# A nanobody against a phage protein, variant by variant

The starting design is a nanobody (VHH) that sits across a strand and a helix of its target, a phage protein.

Target sequence: MKLKMHTPDGSVIVESNLVTQFYPDFDSGGELTTIETVSPTGETFSVKVKHSFMQVTGALATAWSVDEKKAEGAAQ

Starting design: QVQLVESGGGMVQPGGSLRLSCAASGFTIYDYYMSWVRRAPGKGPEWVSVINPGSSIESYADSVEGRFTISRDNAKNTLYLQMNSLKPEDTALYYCARSKSPDLGDNDYWGQGTQVTVSS

Folding the sequences together gives this model.
Amino acid sequence: MKLKMHTPDGSVIVESNLVTQFYPDFDSGGELTTIETVSPTGETFSVKVKHSFMQVTGALATAWSVDEKKAEGAAQ
Amino acid sequence: QVQLVESGGGMVQPGGSLRLSCAASGFTIYDYYMSWVRRAPGKGPEWVSVINPGSSIESYADSVEGRFTISRDNAKNTLYLQMNSLKPEDTALYYCARSKSPDLGDNDYWGQGTQVTVSS
Repeated sequence: MKLKMHTPDGSVIVESNLVTQFYPDFDSGGELTTIETVSPTGETFSVKVKHSFMQVTGALATAWSVDEKKAEGAAQ
Repeated sequence: QVQLVESGGGMVQPGGSLRLSCAASGFTIYDYYMSWVRRAPGKGPEWVSVINPGSSIESYADSVEGRFTISRDNAKNTLYLQMNSLKPEDTALYYCARSKSPDLGDNDYWGQGTQVTVSS
């Protein structure tokens, strides 16, 4: 799924299938979360979003739940 | 007692717009994962969009991203789906659904659905 998340400068779209890791941004005291992604060509990117680690965790979990259900339907 | 009531469906030409509403009662939508799910003829359910509890993080299927917008009005306890640039492929019965967890296989309440038909 495509997730629309807030950044300090506006918003960003995060593709749930490309997320490799995410963690609290230590320099912000946890107000920001760093999300790392990999492009289809193997290039890595990092973005800081204006959401807590728990909010990002919940959003990614829902997106991955949907991705899992799509895969189950395809494997039928 | 929990209820979800969808409305705003109808017939529209390709390129048109509709706004779906889901009036919720018996709970506060801000506290739950709220989803729009559609079922096209001969297809299984597709999670079109999700809005997270307590935050404004919005999720979209690739097929609707940039055209559809999920939102909520906490004062009215109502979920919305603004659908723009509609295509024949968007023809489906659209449901709103509630979950207390991020696992959307655990949706515990569903509305009756509202029909959207996109045809020239």

Numbering is sequential along each chain, with no antibody scheme. Binder E58 and Y60 form backbone hydrogen bonds with target strand residues K4 and K2. Along the target helix, CDR2 meets Q55 and A59, CDR3 reaches from G58 to S65, and the binder's framework W47 rests against V66 and K69.

All structures and effects on binding are computed from predicted interfaces, not measured. Each variant is compared with its parent, the best design so far.

## 1. Position 104

Binder L104 has a backbone hydrogen bond to target S65. What does L to T at position 104 do?

Result: The mutation is predicted to be neutral, and the parent stays. The bond persists, probably because it does not depend on the side chain.

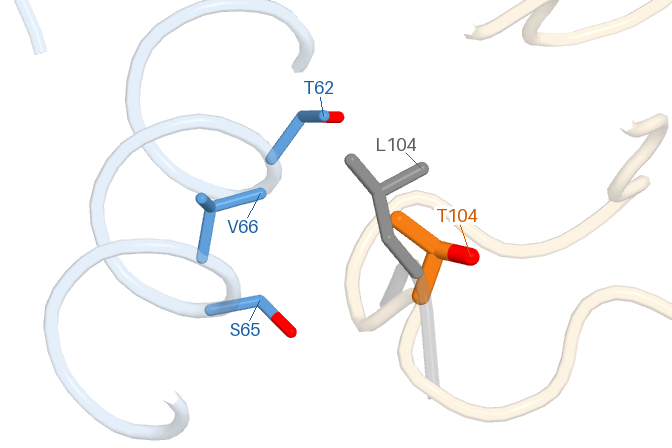
L to T at position 104, old side chain gray and new orange, with target T62, S65 and V66 in blue. Each close-up shows one of several predicted models, with close polar atoms joined by dashes; the text follows the consensus of the predictions, so the two can differ.

## 2. Positions 54 and 105

Binder G54 grazes target Q55, and G105 grazes target S65 and K69. What about G to K at position 54 with G to Y at position 105?

Result: Predicted binding is about the same, so neither is kept. K54 makes a backbone hydrogen bond to target Q55, Y105 finds no lasting partner, and L104 loses its bond to target S65. These changes may cancel.

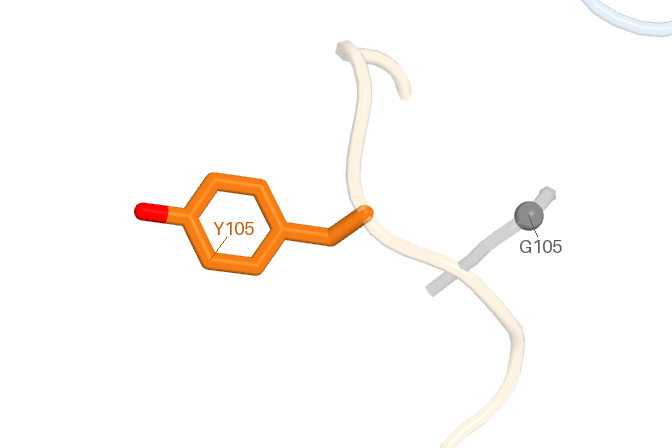
G to Y at position 105, with the parent overlaid on the new pose and no target residue close enough to draw.

## 3. Positions 33 and 50

Binder Y33 rests on target T62, while V50 hardly reaches target M1. How does Y to Q at position 33 fare with V to M at position 50?

Result: The pair is predicted to be neutral and is set aside. Q33 hydrogen-bonds to target T62, and M50 contacts target M1, T62 and V66. Binder P102 loses its packing against target A61 and T62, perhaps offsetting those additions.

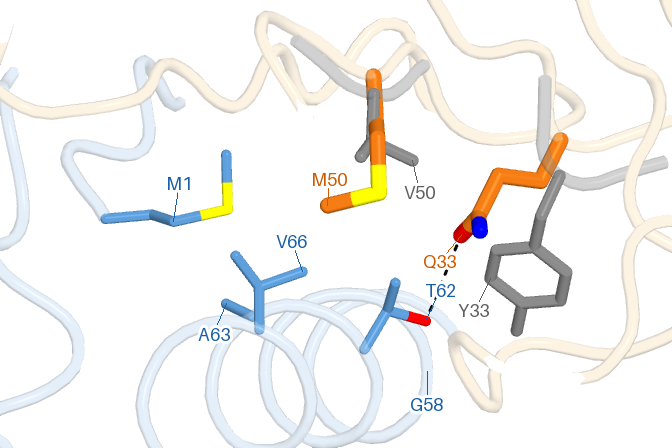
Y to Q at position 33 and V to M at position 50, with target M1, T62 and V66.

## 4. Position 105

Binder G105 only brushes target S65 and K69. Does G to S at position 105 matter?

Result: No real change is predicted, and the parent stands. Binder L104 picks up target V66, but serine just skims target K69, seemingly adding little.

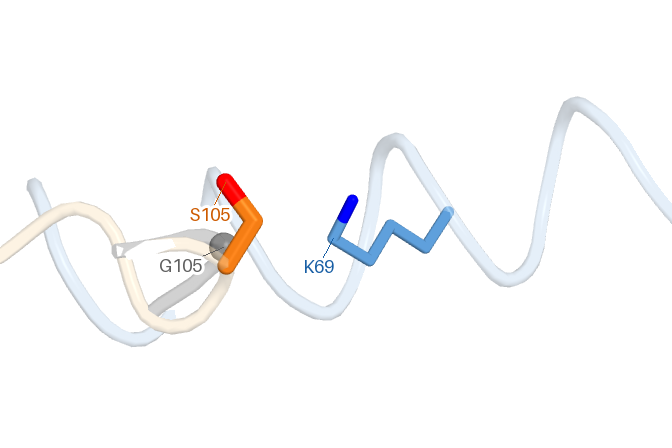
G to S at position 105, with target K69.

## 5. Position 58

Binder E58 pairs backbone to backbone with target K4. What follows from E to V at position 58?

Result: The prediction is neutral, so glutamate stays. Valine keeps the pairing, which suggests that the main chain does the work here.

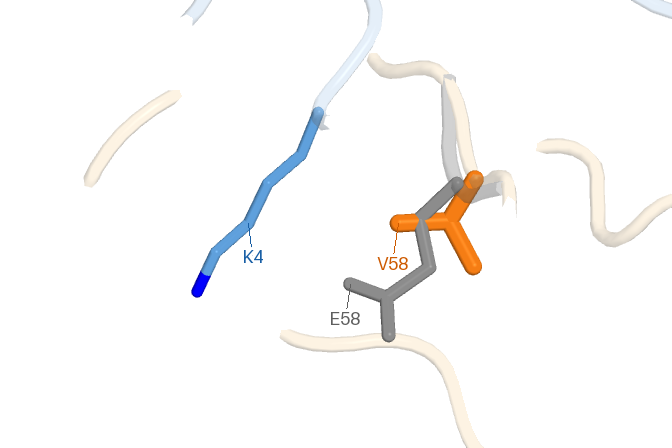
E to V at position 58, with target K4.

## 6. Positions 55 and 105

Binder S55 lies against target Q55, and G105 lightly touches target S65 and K69. What about S to D at position 55 with G to D at position 105?

Result: The pair is predicted to be beneficial, and this variant becomes the parent. D105 forms a salt bridge with target K69, D55 stays against target Q55, and binder N52 gains a hydrogen bond to that glutamine's backbone. Binder S56, P102 and L104 lose contacts with target H6, T62 and S65, respectively. Charge pairing is a plausible cause, but neither mutation is tested alone.

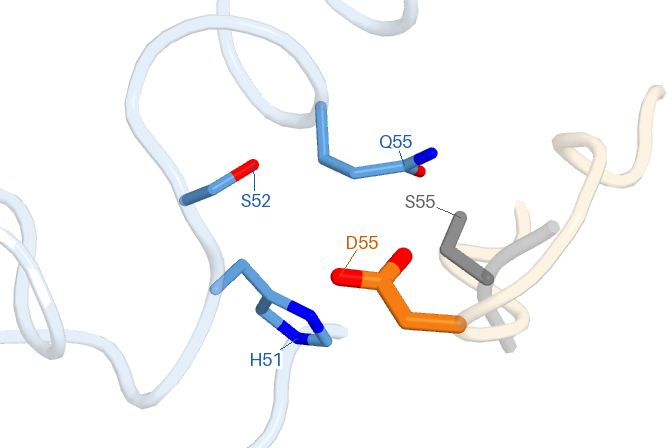
S to D at position 55, with target H51, S52 and Q55.

## 7. Positions 57 and 102

Binder I57 nestles among target M5, H51, Q55, V56 and A59, while P102 meets target G58 and A61. What happens with I to Q at position 57 and P to W at position 102?

Result: A large predicted loss rules the pair out. No reliable pose emerges. A polar amide may suit the largely hydrophobic pocket poorly, or tryptophan may crowd the helix, but the effects cannot be separated.

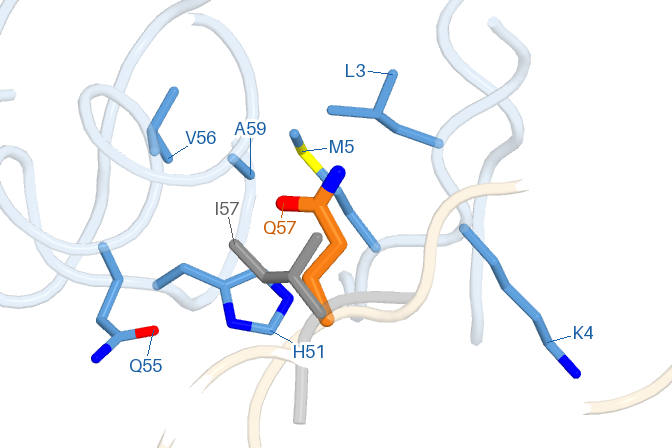
I to Q at position 57, overlaid on the parent's pose, with target M5, H51, V56 and A59.

## 8. Position 29

Binder I29, in CDR1, has no lasting contact with the target. What does I to F at position 29 change?

Result: It is predicted to be neutral and is not kept. Phenylalanine also stays out of the interface, which likely explains why.

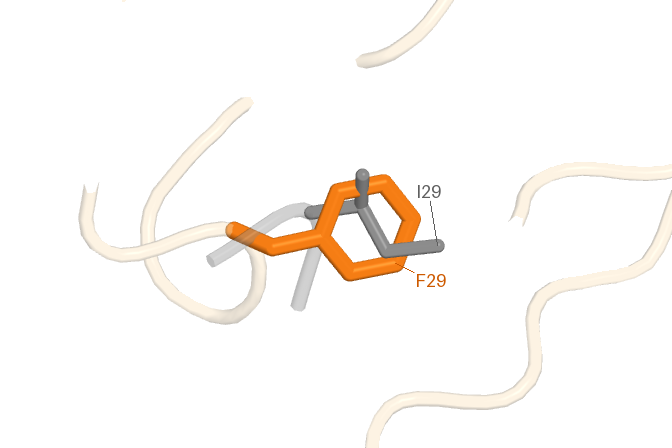
I to F at position 29, with no target residue near enough to show.

## 9. Position 57

Binder I57 occupies the pocket of target M5, H51, Q55, V56 and A59. How does I to V at position 57 fare?

Result: It is predicted to be deleterious, so isoleucine stays. Valine touches target L3 but loses target Q55 and V56. Elsewhere, binder V50 replaces Y33 against target T62, and L104 meets target K69. One carbon smaller, valine probably underfills the pocket.

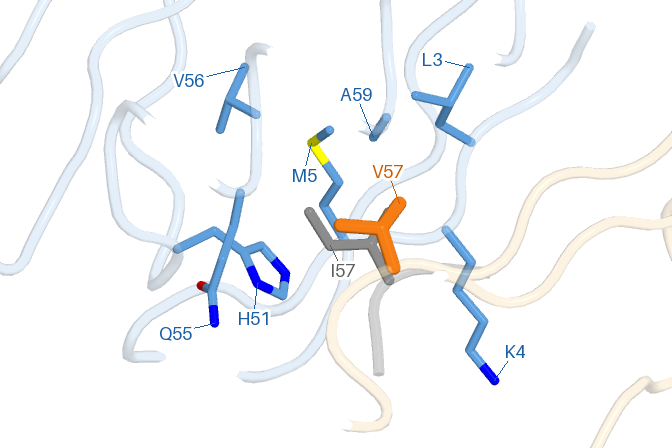
I to V at position 57, with target L3, M5, H51, Q55, V56 and A59.

## 10. Positions 58 and 102

Binder E58 pairs with target K4, and P102 lies on target G58 and A61. What comes of E to D at position 58 with P to S at position 102?

Result: A loss is predicted, and both are dropped. D58 preserves the backbone pairing, while S102 keeps target A61 but loses target G58. Removing proline's rigid ring may be the cost, though the aspartate could contribute.

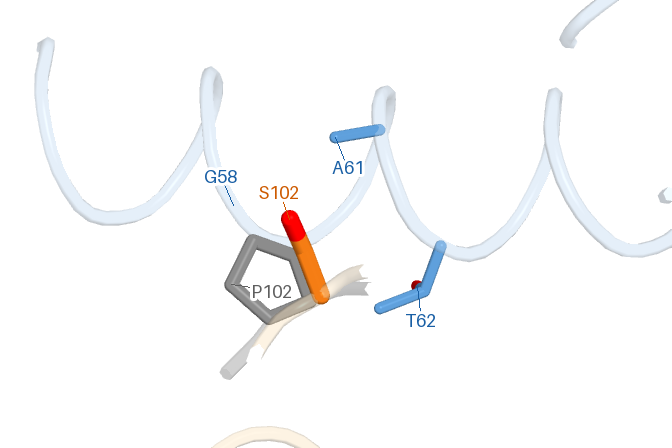
P to S at position 102, with target G58, A61 and T62.

## 11. Position 57

Binder I57 spans target strand residue M5 and helix residues Q55, V56 and A59. What about I to A at position 57?

Result: The mutation is predicted to be strongly deleterious and is discarded. The complex cannot be modelled with confidence. A lone methyl group presumably leaves much of the pocket empty.

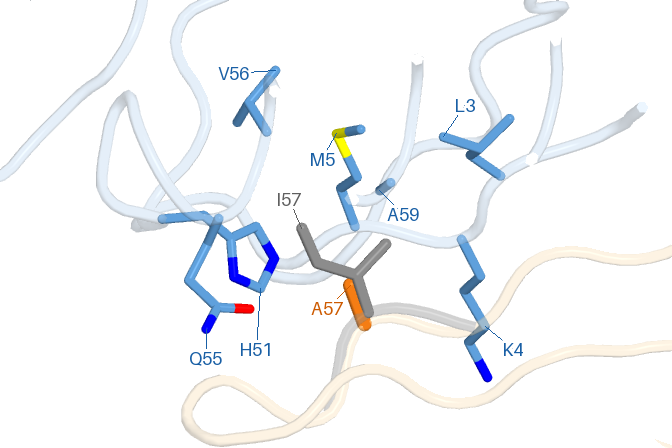
I to A at position 57, overlaid on the parent's pose, with target M5, H51, V56 and A59.

## 12. Position 52

Binder N52 hydrogen-bonds to the backbone of target Q55 and touches target A59. What does N to T at position 52 do?

Result: Predicted binding holds level, and the parent remains. Threonine loses the bond but still touches target A59, while P102 regains target T62 and L104 its bond to target S65. The retained packing and restored contacts may compensate.

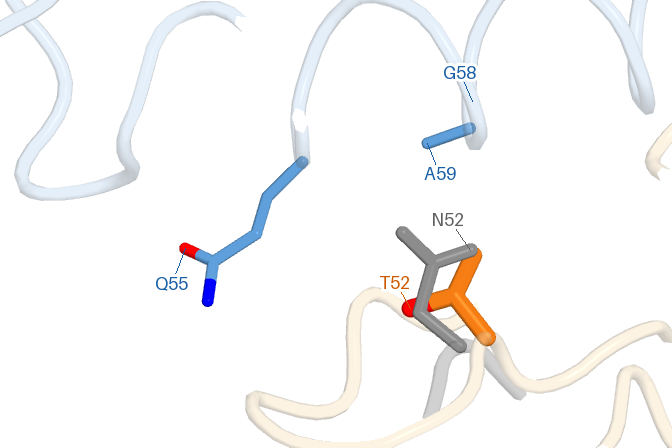
N to T at position 52, with target Q55, G58 and A59.

## 13. Position 57

Binder I57 has nonpolar neighbors in target M5, V56 and A59. How does I to S at position 57 turn out?

Result: The predicted loss is large, and isoleucine is retained. There is no trustworthy pose to inspect, but serine is probably too small and too polar for this pocket.

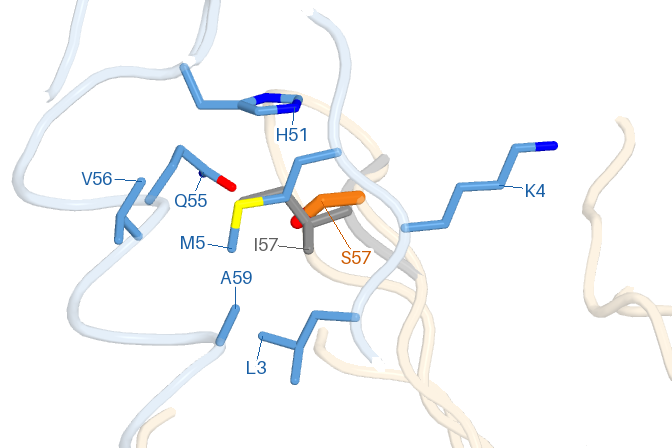
I to S at position 57, overlaid on the parent's pose, with target M5, H51, V56 and A59.

## 14. Position 55

Binder D55 leans on target Q55. What follows from D to Y at position 55?

Result: This is predicted to be neutral, so aspartate stays. Tyrosine lies against target H6 and H51, hydrogen-bonds to H6 and makes a backbone bond to target Q55. The added contacts do not explain the flat outcome, but a negative charge seems unnecessary here.

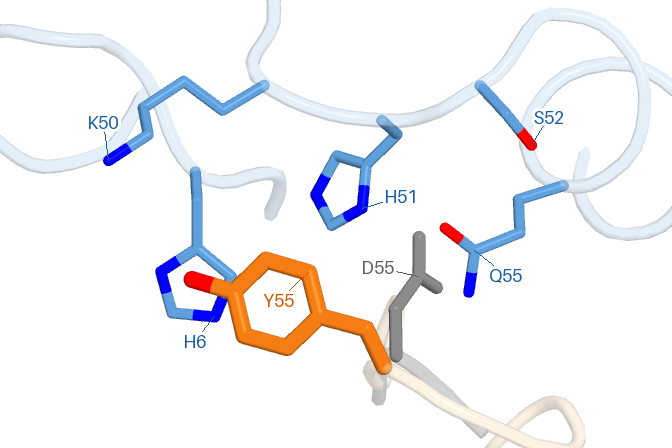
D to Y at position 55, with target H6, H51 and Q55.

## 15. Position 104

In the parent, binder L104 touches target T62. What does L to P at position 104 bring?

Result: A predicted gain makes this the new parent. Proline sits against target S65, V66 and K69. Target T62 gains a backbone hydrogen bond with binder P102 and trades binder Y33 for V50. The ring may hold CDR3 in a shape that fits the helix.

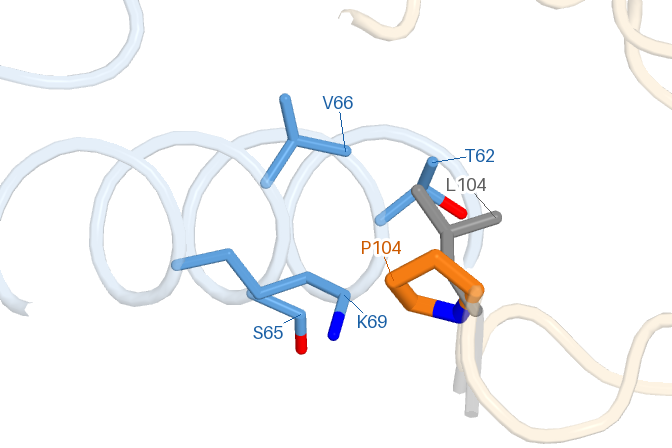
L to P at position 104, with target T62, S65, V66 and K69.

## 16. Position 52

Binder N52 now hydrogen-bonds to both backbone and side chain of target Q55, and touches target A59. What about N to S at position 52?

Result: Serine is predicted to be deleterious and is not adopted. It merely grazes target Q55. Unlike threonine in the earlier parent, it gives up the packing as well as the bonding, which may explain the difference.

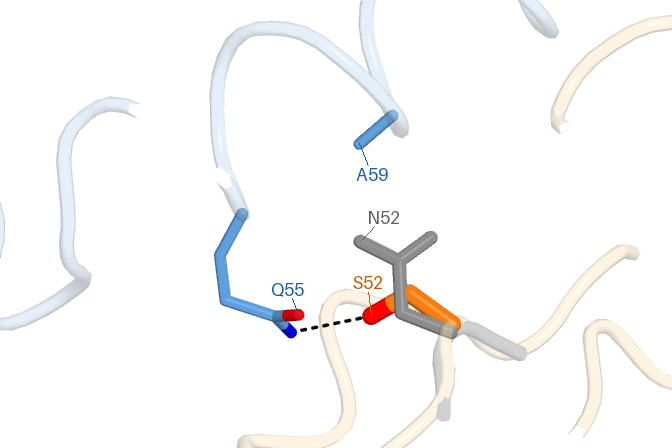
N to S at position 52, with target Q55 and A59.

## 17. Position 103

Binder D103, in CDR3, has no consistent target partner. What happens with D to Y at position 103?

Result: The mutation is predicted to be beneficial and joins the parent. Tyrosine settles against target A61, and binder P102 adds packing with target T62. The aromatic ring likely covers a nonpolar patch that aspartate leaves unused.

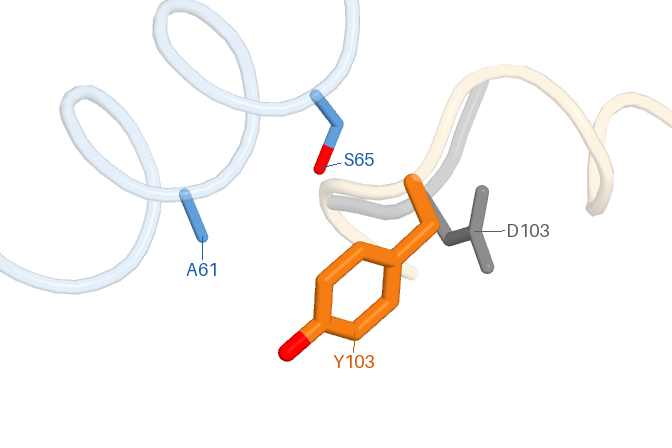
D to Y at position 103, with target A61 and S65.

## 18. Position 52

Binder N52 holds target Q55 through hydrogen bonds. How does N to Y at position 52 fare?

Result: A large loss is predicted, and the parent stands. The binder cannot be placed reliably. Tyrosine is probably too bulky for the space beside the helix.

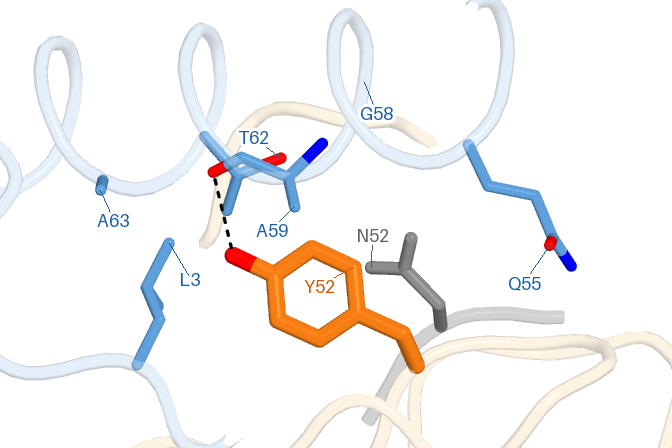
N to Y at position 52, overlaid on the parent's pose, with target Q55, G58, A59 and T62.

## 19. Positions 50 and 104

Binder V50 contacts target T62, and P104 contacts target S65, V66 and K69. What comes of V to I at position 50 with P to L at position 104?

Result: Together they are predicted to be strongly deleterious, and neither is kept. I50 adds target M1 and L104 keeps proline's partners, but P102 loses its packing with target T62 and Y103 leaves target A61. A looser CDR3 would fit variant 15, though isoleucine may share the responsibility.

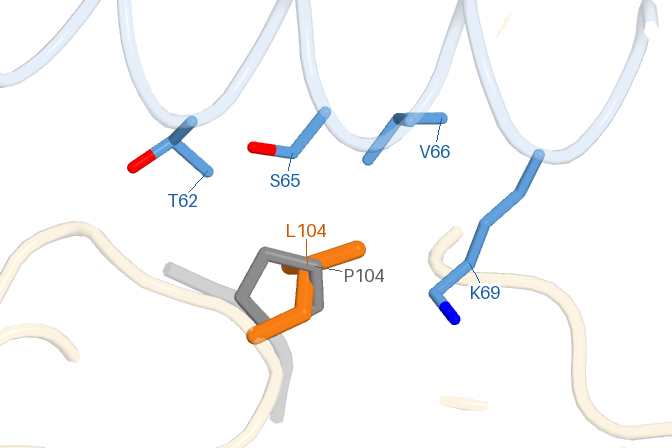
P to L at position 104, with target T62, S65, V66 and K69.

## What does this target want from a binder?

The best design is variant 17, a large predicted gain over the start. It carries S to D at position 55, D to Y at position 103, L to P at position 104 and G to D at position 105.

Final design: QVQLVESGGGMVQPGGSLRLSCAASGFTIYDYYMSWVRRAPGKGPEWVSVINPGDSIESYADSVEGRFTISRDNAKNTLYLQMNSLKPEDTALYYCARSKSPYPDDNDYWGQGTQVTVSS

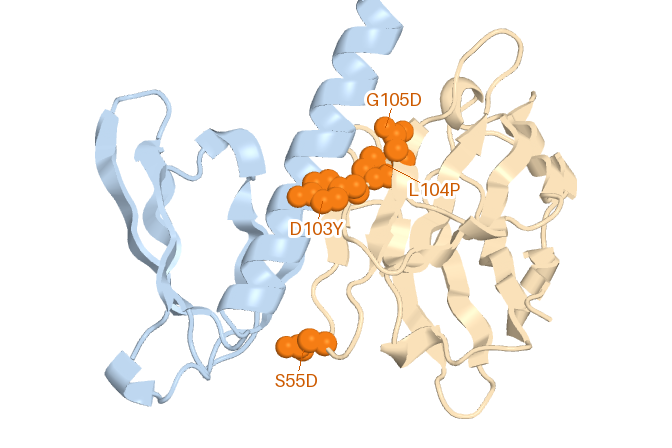
The final complex, target pale blue and binder pale orange, with side chains that differ from the start as orange spheres.

In CDR2, the predictions favor isoleucine at 57, filling the pocket around target M5, V56 and A59, and asparagine at 52, bonding to target Q55. Threonine at 52 is tolerated in an earlier parent. Binder positions 58 and 60 pair with the target strand through their backbones, and position 55 accepts aspartate or tyrosine.

In CDR3, they favor prolines at 102 and 104 along the helix, tyrosine at 103 against target A61, and aspartate at 105 opposite target K69. The evidence for P102 and D105 comes only from paired mutations.

They argue against smaller or polar residues at 57, and serine or tyrosine at 52. Extra contacts alone do not ensure a predicted gain, so judge each mutation together with what its neighbors keep or lose.